# Reshaping a minibinder for a lipocalin-like protein

We begin with a largely helical minibinder of 63 residues, which the modelling cannot place on its target with any confidence. That target is a lipocalin-like protein from Winogradskyella, and the sequence may represent just one of its domains.

Here is the target: MKNLICILVLTFALSSCSTTDDETAISNSDLVGSWQWTQTAGGLFYSEETPETTGKELELSLTDANNFSIAENGTEIANGTYALSLETSIYSGETARFITLETIDQQDVGFVKNGIIKISNNNQLKIADNNYDGFSSSFIKME

And here is the starting binder: SKEERRRKALEYFYEKYKAAPALLESPEEKEELLQLFVKKIRSLSDFFDGLDKEFEEKVKLNQ

Here is the predicted structure of the unmutated complex.
């Protein structure tokens, strides 16, 4: 019973090695799930938006198959694929994961959709523009 | 190096913090701008490994 669950997780990770490049695959396992938007903040002069200030309940869903969907107040407003790449973070100076939500770069969804992506405490997700005067968006994992 | 790039990021915000209030005449506007910079660093704190604390200390030392 427990061994089947562990094998399934390992098999899924191993079946992602169909690529033959010398590059290391960028893990997405910690990103998988549904994320409730809590804040977008930053800019040239500090400003912030929240569900309270905007009247919007935004949800970002990310799958292990590199799909995303975005719901606003319970209604899906966008879906597509996401890509992970590596960029040097201007904040840390380290290589960091960068997420891009494909095919919606012209659509205003209310949060940073292309940026440095980080998980904290297993239940907090942040996506930030990789520039000093940009925005960052915060999310909490939905149960 | 990663430490050098983190230091450059702190220096960018610190110089912006230092320079912008000098253009303002009102103590209230200066304090408001300083608080905006602190909020900016706090909004990015997960991307700085301890750098926001160093920035806050420098802000307090220049008050």
């Amino acid at each position: 019973m427990k061994n089947l669950i562990c094998i399934l997780v390992l098999t899924f990770a191993l079946s992602s090695c169909s690529t033959t490049d010398d590059e290391t695959a960028i893990s997405n396992s910690d990103l998988v799930g549904s994320w409730q938007w809590t804040q977008t903040a930053g800019g040239l002069f500090y400003s912030e938006e929240t569900p309270e200030t905007t009247g919007k309940e935004l949800e970002l869903s990310l799958t292990d198959a590199n799909n995303f969907s975005i719901a606003e107040n319970g209604t899906e407003i966008a879906n597509g694929t996401y890509a992970l790449s590596l960029e040097t973070s201007i904040y840390s100076g380290e290589t960091a994961r960068f997420i891009t939500l494909e095919t919606i770069d012209q659509q205003d969804v209310g949060f940073v959709k292309n940026g440095i992506i980080k998980i904290s405490n297993n239940n907090q997700l942040k996506i930030a523009d990789n520039n000093y005067d940009g925005f960052s968006s915060s999310f909490i994992k939905m149960e | 190096s990663k430490e050098e790039r983190r230091r450059k990021a702190l220096e960018y915000f610190y110089e912006k913090y230092k320079a912008a209030p000098a253009l303002l005449e009102s103590p209230e506007e200066k304090e408001e701008l300083l608080q905006l910079f602190v909020k900016k660093i706090r909004s990015l704190s997960d991307f700085f490994d301890g750098l926001d604390k160093e920035f806050e200390e420098k802000v307090k030392l220049n008050q």

Every structure and binding effect we will discuss is computed, with nothing measured. We build each mutant on the best design so far, the current lead, and compare the two.

## 1. A9L

The predicted grip of the A9L mutant on the target neither tightens nor loosens. Leucine gives the binder's first helix more hydrophobic surface than alanine, but neither version finds a reliable placement. The starting design remains the current lead.

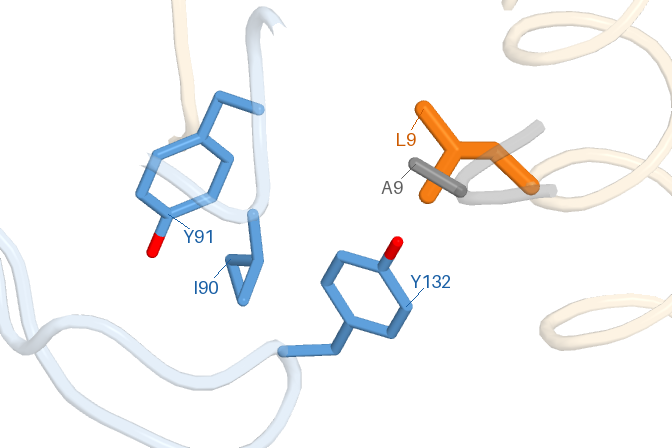
A9L is shown near target I90, Y91 and Y132, with the old side chain in gray, the new one in orange and target residues in blue. Each close-up shows one of several predicted models, with close polar atoms joined by dashes; the text counts only contacts that most of the models share.

## 2. Y12K/D46S

If we introduce Y12K/D46S, we can expect looser binding. The first helix trades an aromatic ring for a positive charge, and the second loses a negative charge. With both poses uncertain and two mutations at once, we cannot say which matters.

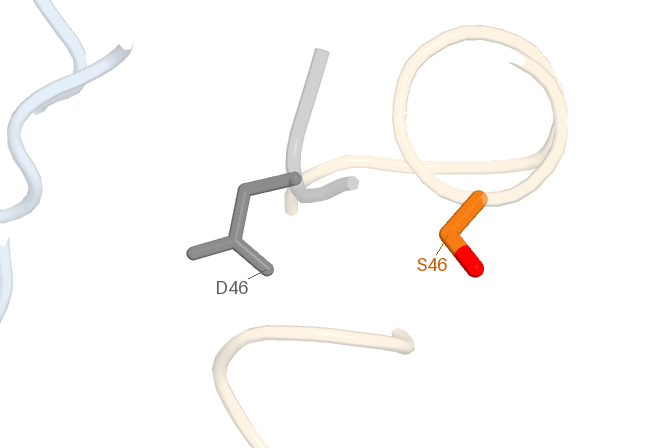
In this view of D46S, the old binder is laid onto the new pose and no target residue is near enough to draw.

## 3. L44V

With L44V applied, predicted binding is reduced. Valine is shorter than leucine, and its branch near the backbone suits a helix less well. Either could hurt the binder's second helix, though we have no dependable contacts to check.

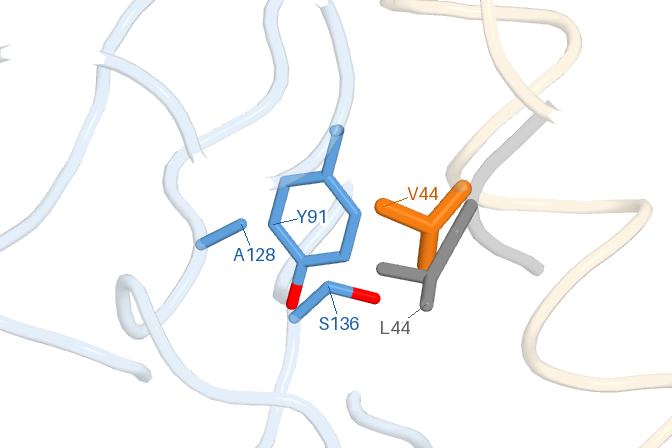
Here is L44V with target Y91, A128 and S136.

## 4. R6A

The modelled grip of the R6A mutant loosens. We have removed a long, positively charged side chain early in the first helix. The binder still has no settled position, so contacts cannot explain the loss.

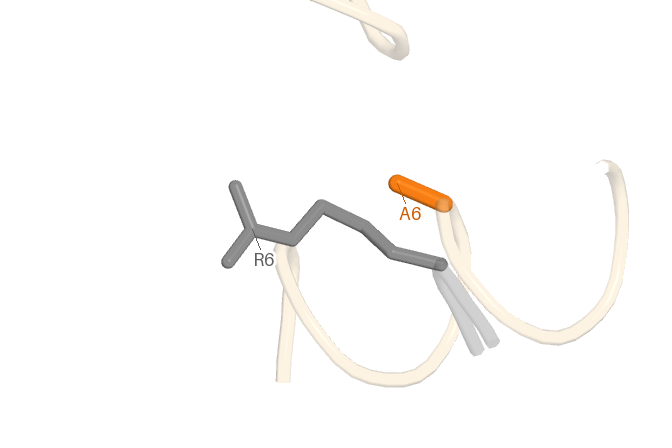
For R6A, the old binder is laid onto the new pose, with no target residue in drawing range.

## 5. L44M/F47L

If we introduce L44M/F47L, the prediction is steady binding. Both positions in the second helix stay hydrophobic, one becoming more flexible and the other losing its ring. The placement stays doubtful, so this is weak evidence that either swap is harmless. We keep the current lead.

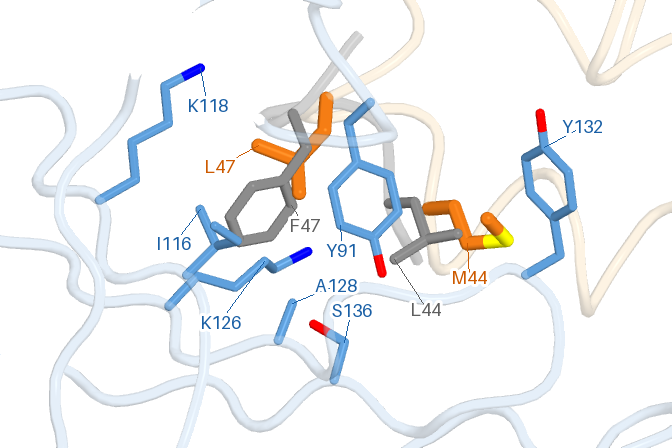
L44M/F47L appears among target residues including Y91, I116, K118 and Y132.

## 6. R6Y

With R6Y applied, binding is expected to weaken. A large aromatic residue has now failed to improve on arginine, just as a small residue did. Perhaps the charge is useful here, but without a trustworthy pose that is a guess.

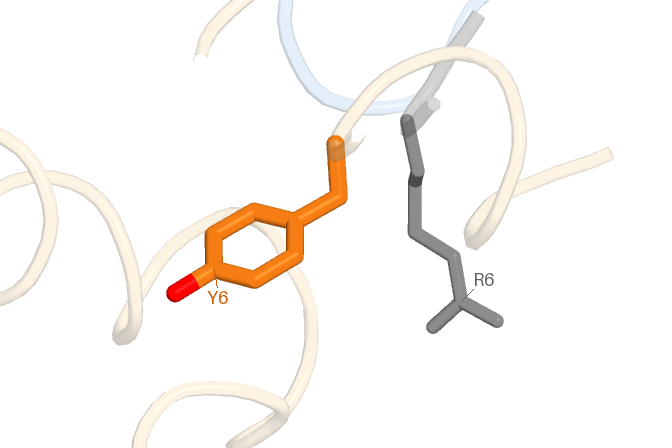
R6Y is shown with the old binder laid onto the new pose and no target residue close enough to include.

## 7. K39E/F48M

The computed grip of the K39E/F48M mutant slackens. One mutation reverses a charge on the second helix, and the other removes an aromatic ring from the loop just after it. The binding position is unresolved before and after, and this pair alone cannot separate their effects.

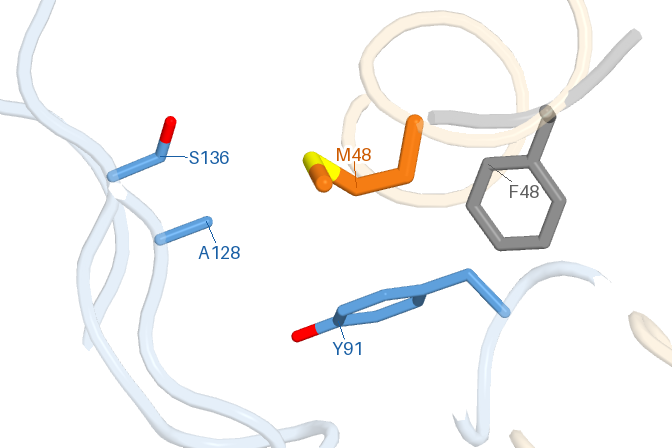
The F48M mutation is drawn with target Y91, A128 and S136.

## 8. F48M

If we introduce F48M alone, we see looser predicted binding. This mutation is therefore enough to cause a setback, and we cannot blame K39E for the previous one. Methionine lacks phenylalanine's flat, rigid face, which may matter, although the pose remains unclear.

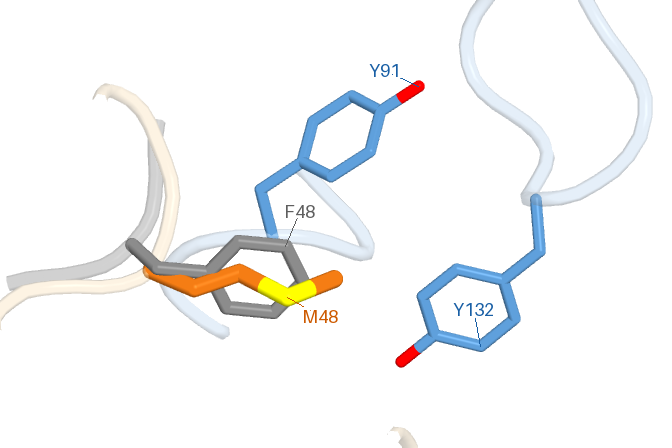
F48M is shown beside target Y91 and Y132.

## 9. S43A

With S43A applied, modelled binding is reduced. Alanine usually favors a helix more than serine does, yet removing this hydroxyl from the second helix does not help. No reliable contacts tell us why, and our current lead is still the starting design.

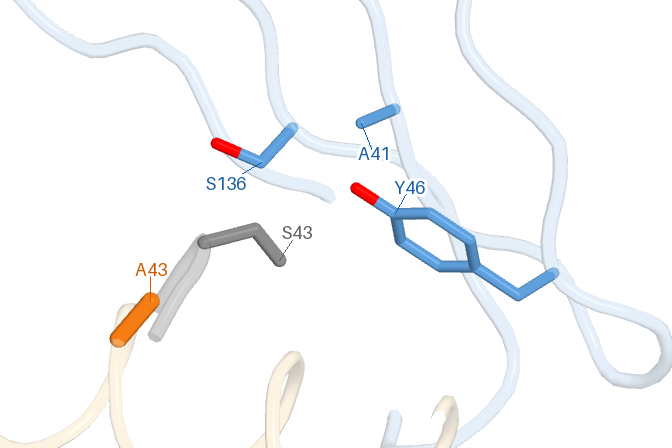
Here we see S43A with target A41, Y46 and S136.

## 10. K16Y

The grip of the K16Y mutant is predicted to loosen. A flexible, charged side chain on the first helix becomes a bulky aromatic one. Neither design docks convincingly, so the cause stays open.

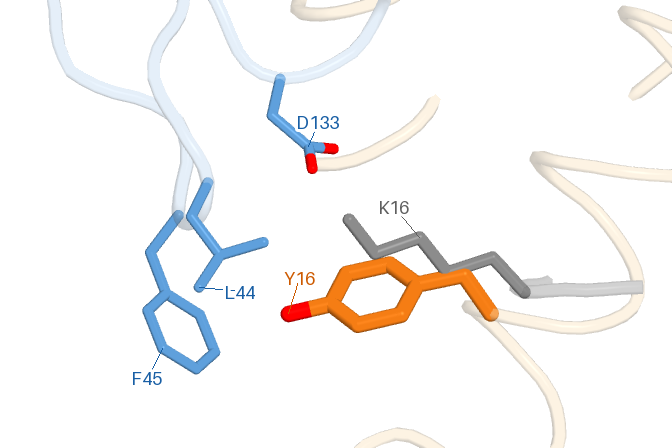
K16Y is drawn with target L44, F45 and D133.

## 11. R5H/K8E

If we introduce R5H/K8E, the models give us tighter binding, and at last a pose we can read. On the first helix, the binder's H5 rests against target S92 and G93, while its E8 only grazes target Y132.

A compact histidine ring may fit against those small residues better than a long arginine. The pair also lowers the binder's positive charge, which could matter against an acidic target. Neither mutation is tested alone, so they share the credit, and we carry both into the new current lead.

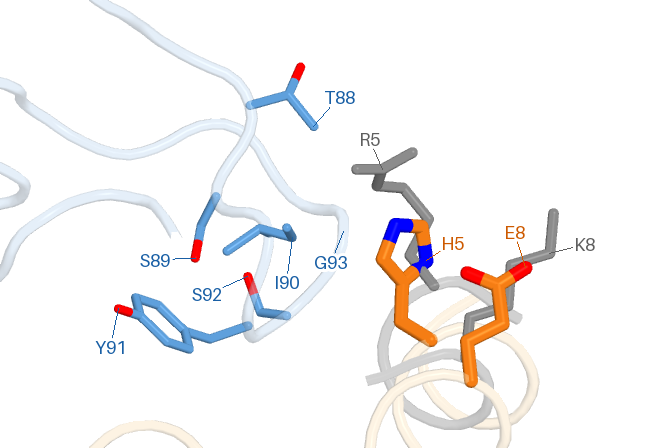
R5H/K8E is shown with the target stretch from T88 to G93.

## 12. Y12L/L44A

With Y12L/L44A applied, predicted binding is greatly reduced. In the current lead, the binder's Y12 lies against target Y132 and D133 and forms a hydrogen bond with D133. Across on the second helix, the binder's L44 leans on target Y91.

Leucine cannot supply a side-chain hydrogen bond, alanine offers much less hydrophobic surface, and the mutant loses its defined pose. Either mutation, or both, could be responsible.

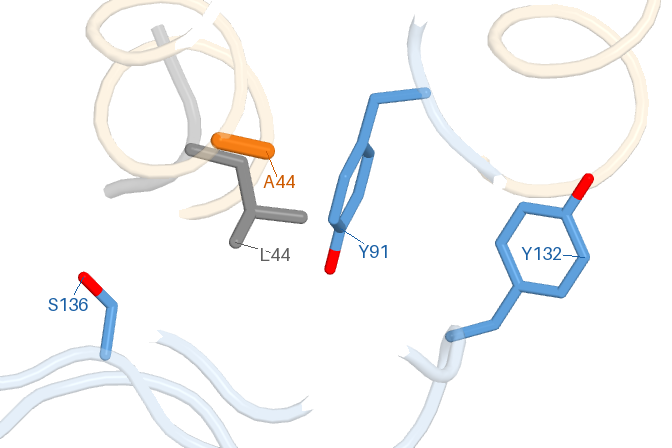
The L44A mutation appears with target Y91, Y132 and S136.

## 13. K40I

The computed grip of the K40I mutant weakens. The binder's K40, on the second helix, lies along target G42 and Y46 and makes hydrogen bonds to the backbone of target G43, Y132 and G134.

Lysine suits such a spot because its long chain carries an amino group within reach of backbone carbonyls in the loops. Isoleucine has neither the length nor the donor, which plausibly explains why the pose becomes uncertain.

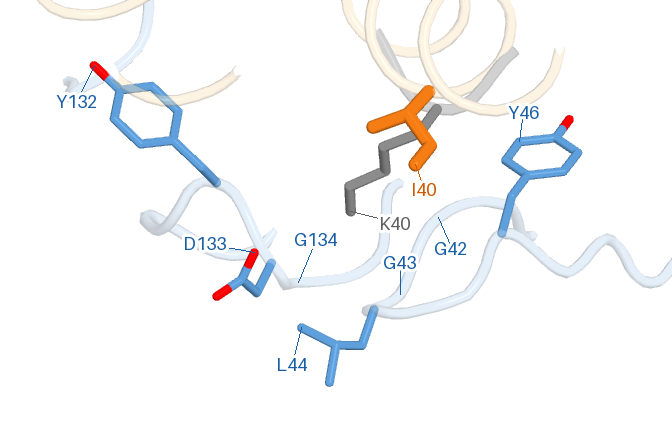
K40I is surrounded by target residues including G42, G43, Y46, Y132 and G134.

## 14. A9D

If we introduce A9D, we can expect much looser binding. The binder's A9 sits against target Y132, and with aspartate there the placement is no longer dependable. Burying a charge against an aromatic ring is probably costly, and aspartate is also a poor helix former. Recall that leucine was neutral here, albeit in a design without a clear pose, so polarity looks a likelier problem than size.

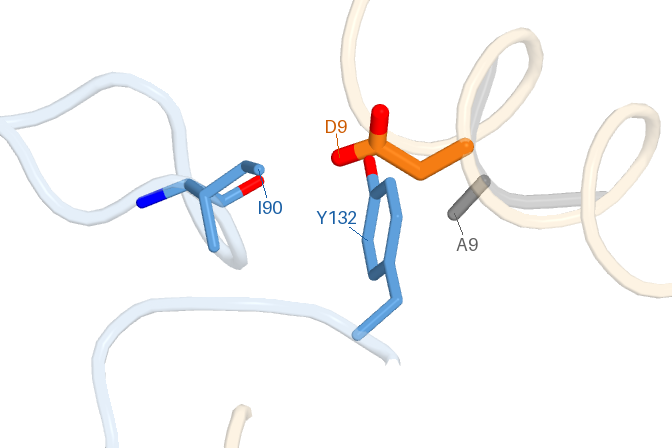
The A9D mutant is laid onto the earlier design's pose, beside target I90 and Y132.

## 15. D49P

With D49P applied, predicted binding is greatly enhanced. Yet this position, in the loop after the second helix, makes no lasting contact with the target as either residue. Elsewhere, binder K2 now meets target S92, while binder L36 leaves target Y46 and binder K40 gives up its hydrogen bond to the backbone of target G43.

Those shifts hardly explain so large a gain. Proline restricts the backbone and may steady the loop beside the binder's F47 and F48, but that is an inference. We add D49P to the current lead.

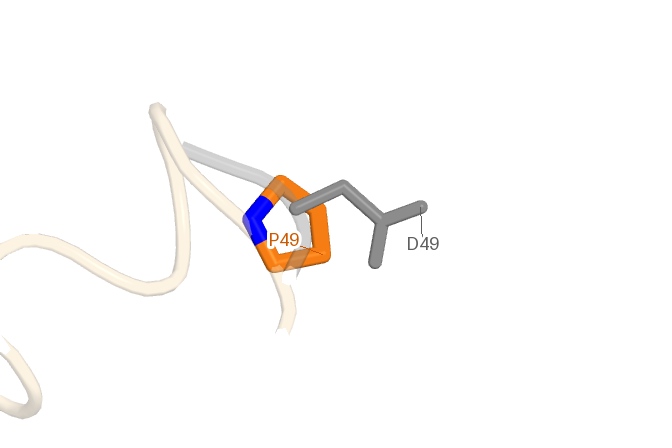
D49P is shown on its own, with no target residue near enough to draw.

## 16. D46N

The modelled grip of the D46N mutant loosens sharply. The binder's D46, on the second helix, touches target K126 and forms a salt bridge with it, and also has a backbone hydrogen bond with target K118. Asparagine is nearly the same shape but uncharged, and it keeps no consistent target contact.

The effects spread. Binder F47 leaves target K118, and binder K2 leaves target S92 and E94. Binder L33 and L36 reach target F45, and binder F37 reaches target L44, but these gains do not compensate. The negative charge seems to anchor the binder beside the target's lysines, which would also fit the earlier setback with Y12K/D46S.

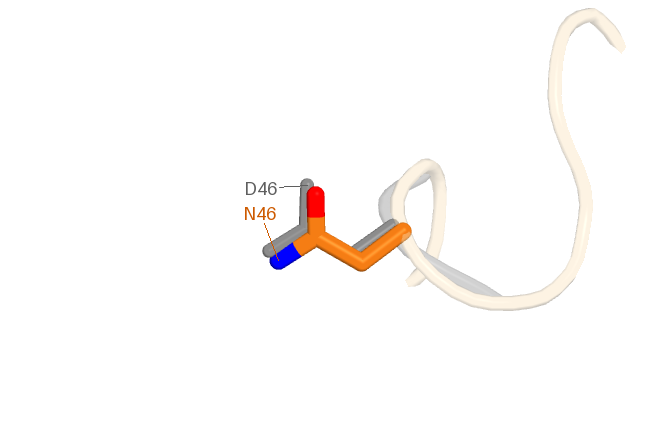
For D46N, the old binder is laid onto the new pose, and no target residue lies within drawing distance.

## 17. P21A

If we introduce P21A, the prediction is tighter binding. Neither residue at this first-helix position holds a contact with the target, but the neighborhood changes. Binder F13 and K16 now lie against target L44, and binder A20 meets target F45. In exchange, binder K16 loses a salt bridge with target D133, and binder D46 sits less snugly against target K126, though their salt bridge survives.

Removing the proline may let the helix settle against the target's hydrophobic loop. P21A joins the current lead.

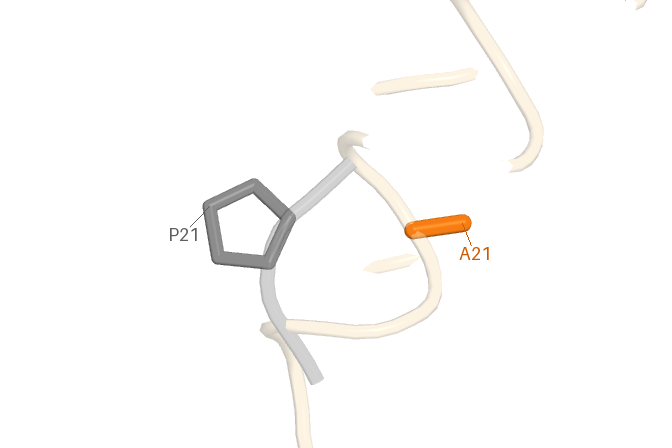
P21A is shown with the old binder laid onto the new pose and no target residue close enough to appear.

## 18. S43P/L44F

With S43P/L44F applied, binding is predicted to be reduced, even though both positions touch more of the target. Binder S43 only brushed target Y46, whereas P43 presses against target Y91. Binder F44 keeps leucine's contact with target Y91 and adds I90 and Y132.

Elsewhere, binder H5 shifts from target Y91 to I90, making a hydrogen bond to its backbone, and binder L36 regains target Y46. Binder K2 loses target S92, and binder F13 loses target L44. The proline may strain the second helix, or the larger ring may displace the binder, and we cannot tell which. We leave this pair behind.

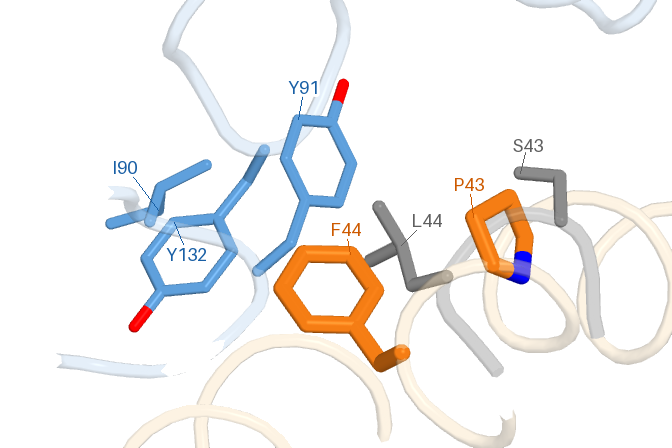
S43P/L44F is drawn with target I90, Y91 and Y132, the old binder laid onto the new pose.

## What this target wants from a binder

Our best design overall is R5H/K8E/P21A/D49P. It is predicted to bind far better than the starting design, and its interface is modelled with confidence.

Here is its sequence: SKEEHRREALEYFYEKYKAAAALLESPEEKEELLQLFVKKIRSLSDFFPGLDKEFEEKVKLNQ

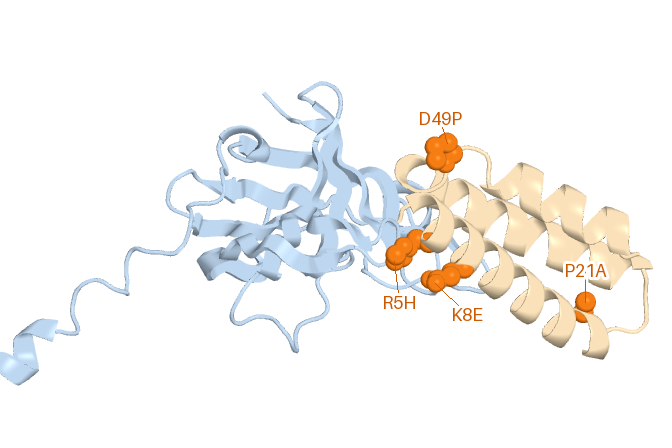
The whole final complex shows the target in pale blue, the binder in pale orange and the side chains that differ from the start as orange spheres.

The predictions favor a hydrophobic face over the target's exposed tyrosines. Binder L44, F47 and F48 gather around target Y91, with F47 also reaching target I116, K118 and A128. Binder A9, Y12, F13 and F48 cover target Y132. A second patch, target L44 and F45, is met by binder F13, K16, A20, L33 and F37. Along the edges, binder K2 and H5 follow the target from Y91 to E94, and binder K39 rests on target Y46.

They also favor well-placed polar groups on the binder: a lysine at 40 for the backbone of target Y132 and G134, an aspartate at 46 for target K126 and, less certainly, a tyrosine at 12 for target D133. Away from direct contact, they prefer alanine at binder position 21 and proline at 49.

What they discourage in the binder is aspartate at 9, losing the charge at 46, a hydrophobic replacement at 40 and, more tentatively, shrinking L44 or removing the ring of F48. Extra contacts alone are a poor guide, since in these models they do not pay when the fit is disturbed elsewhere.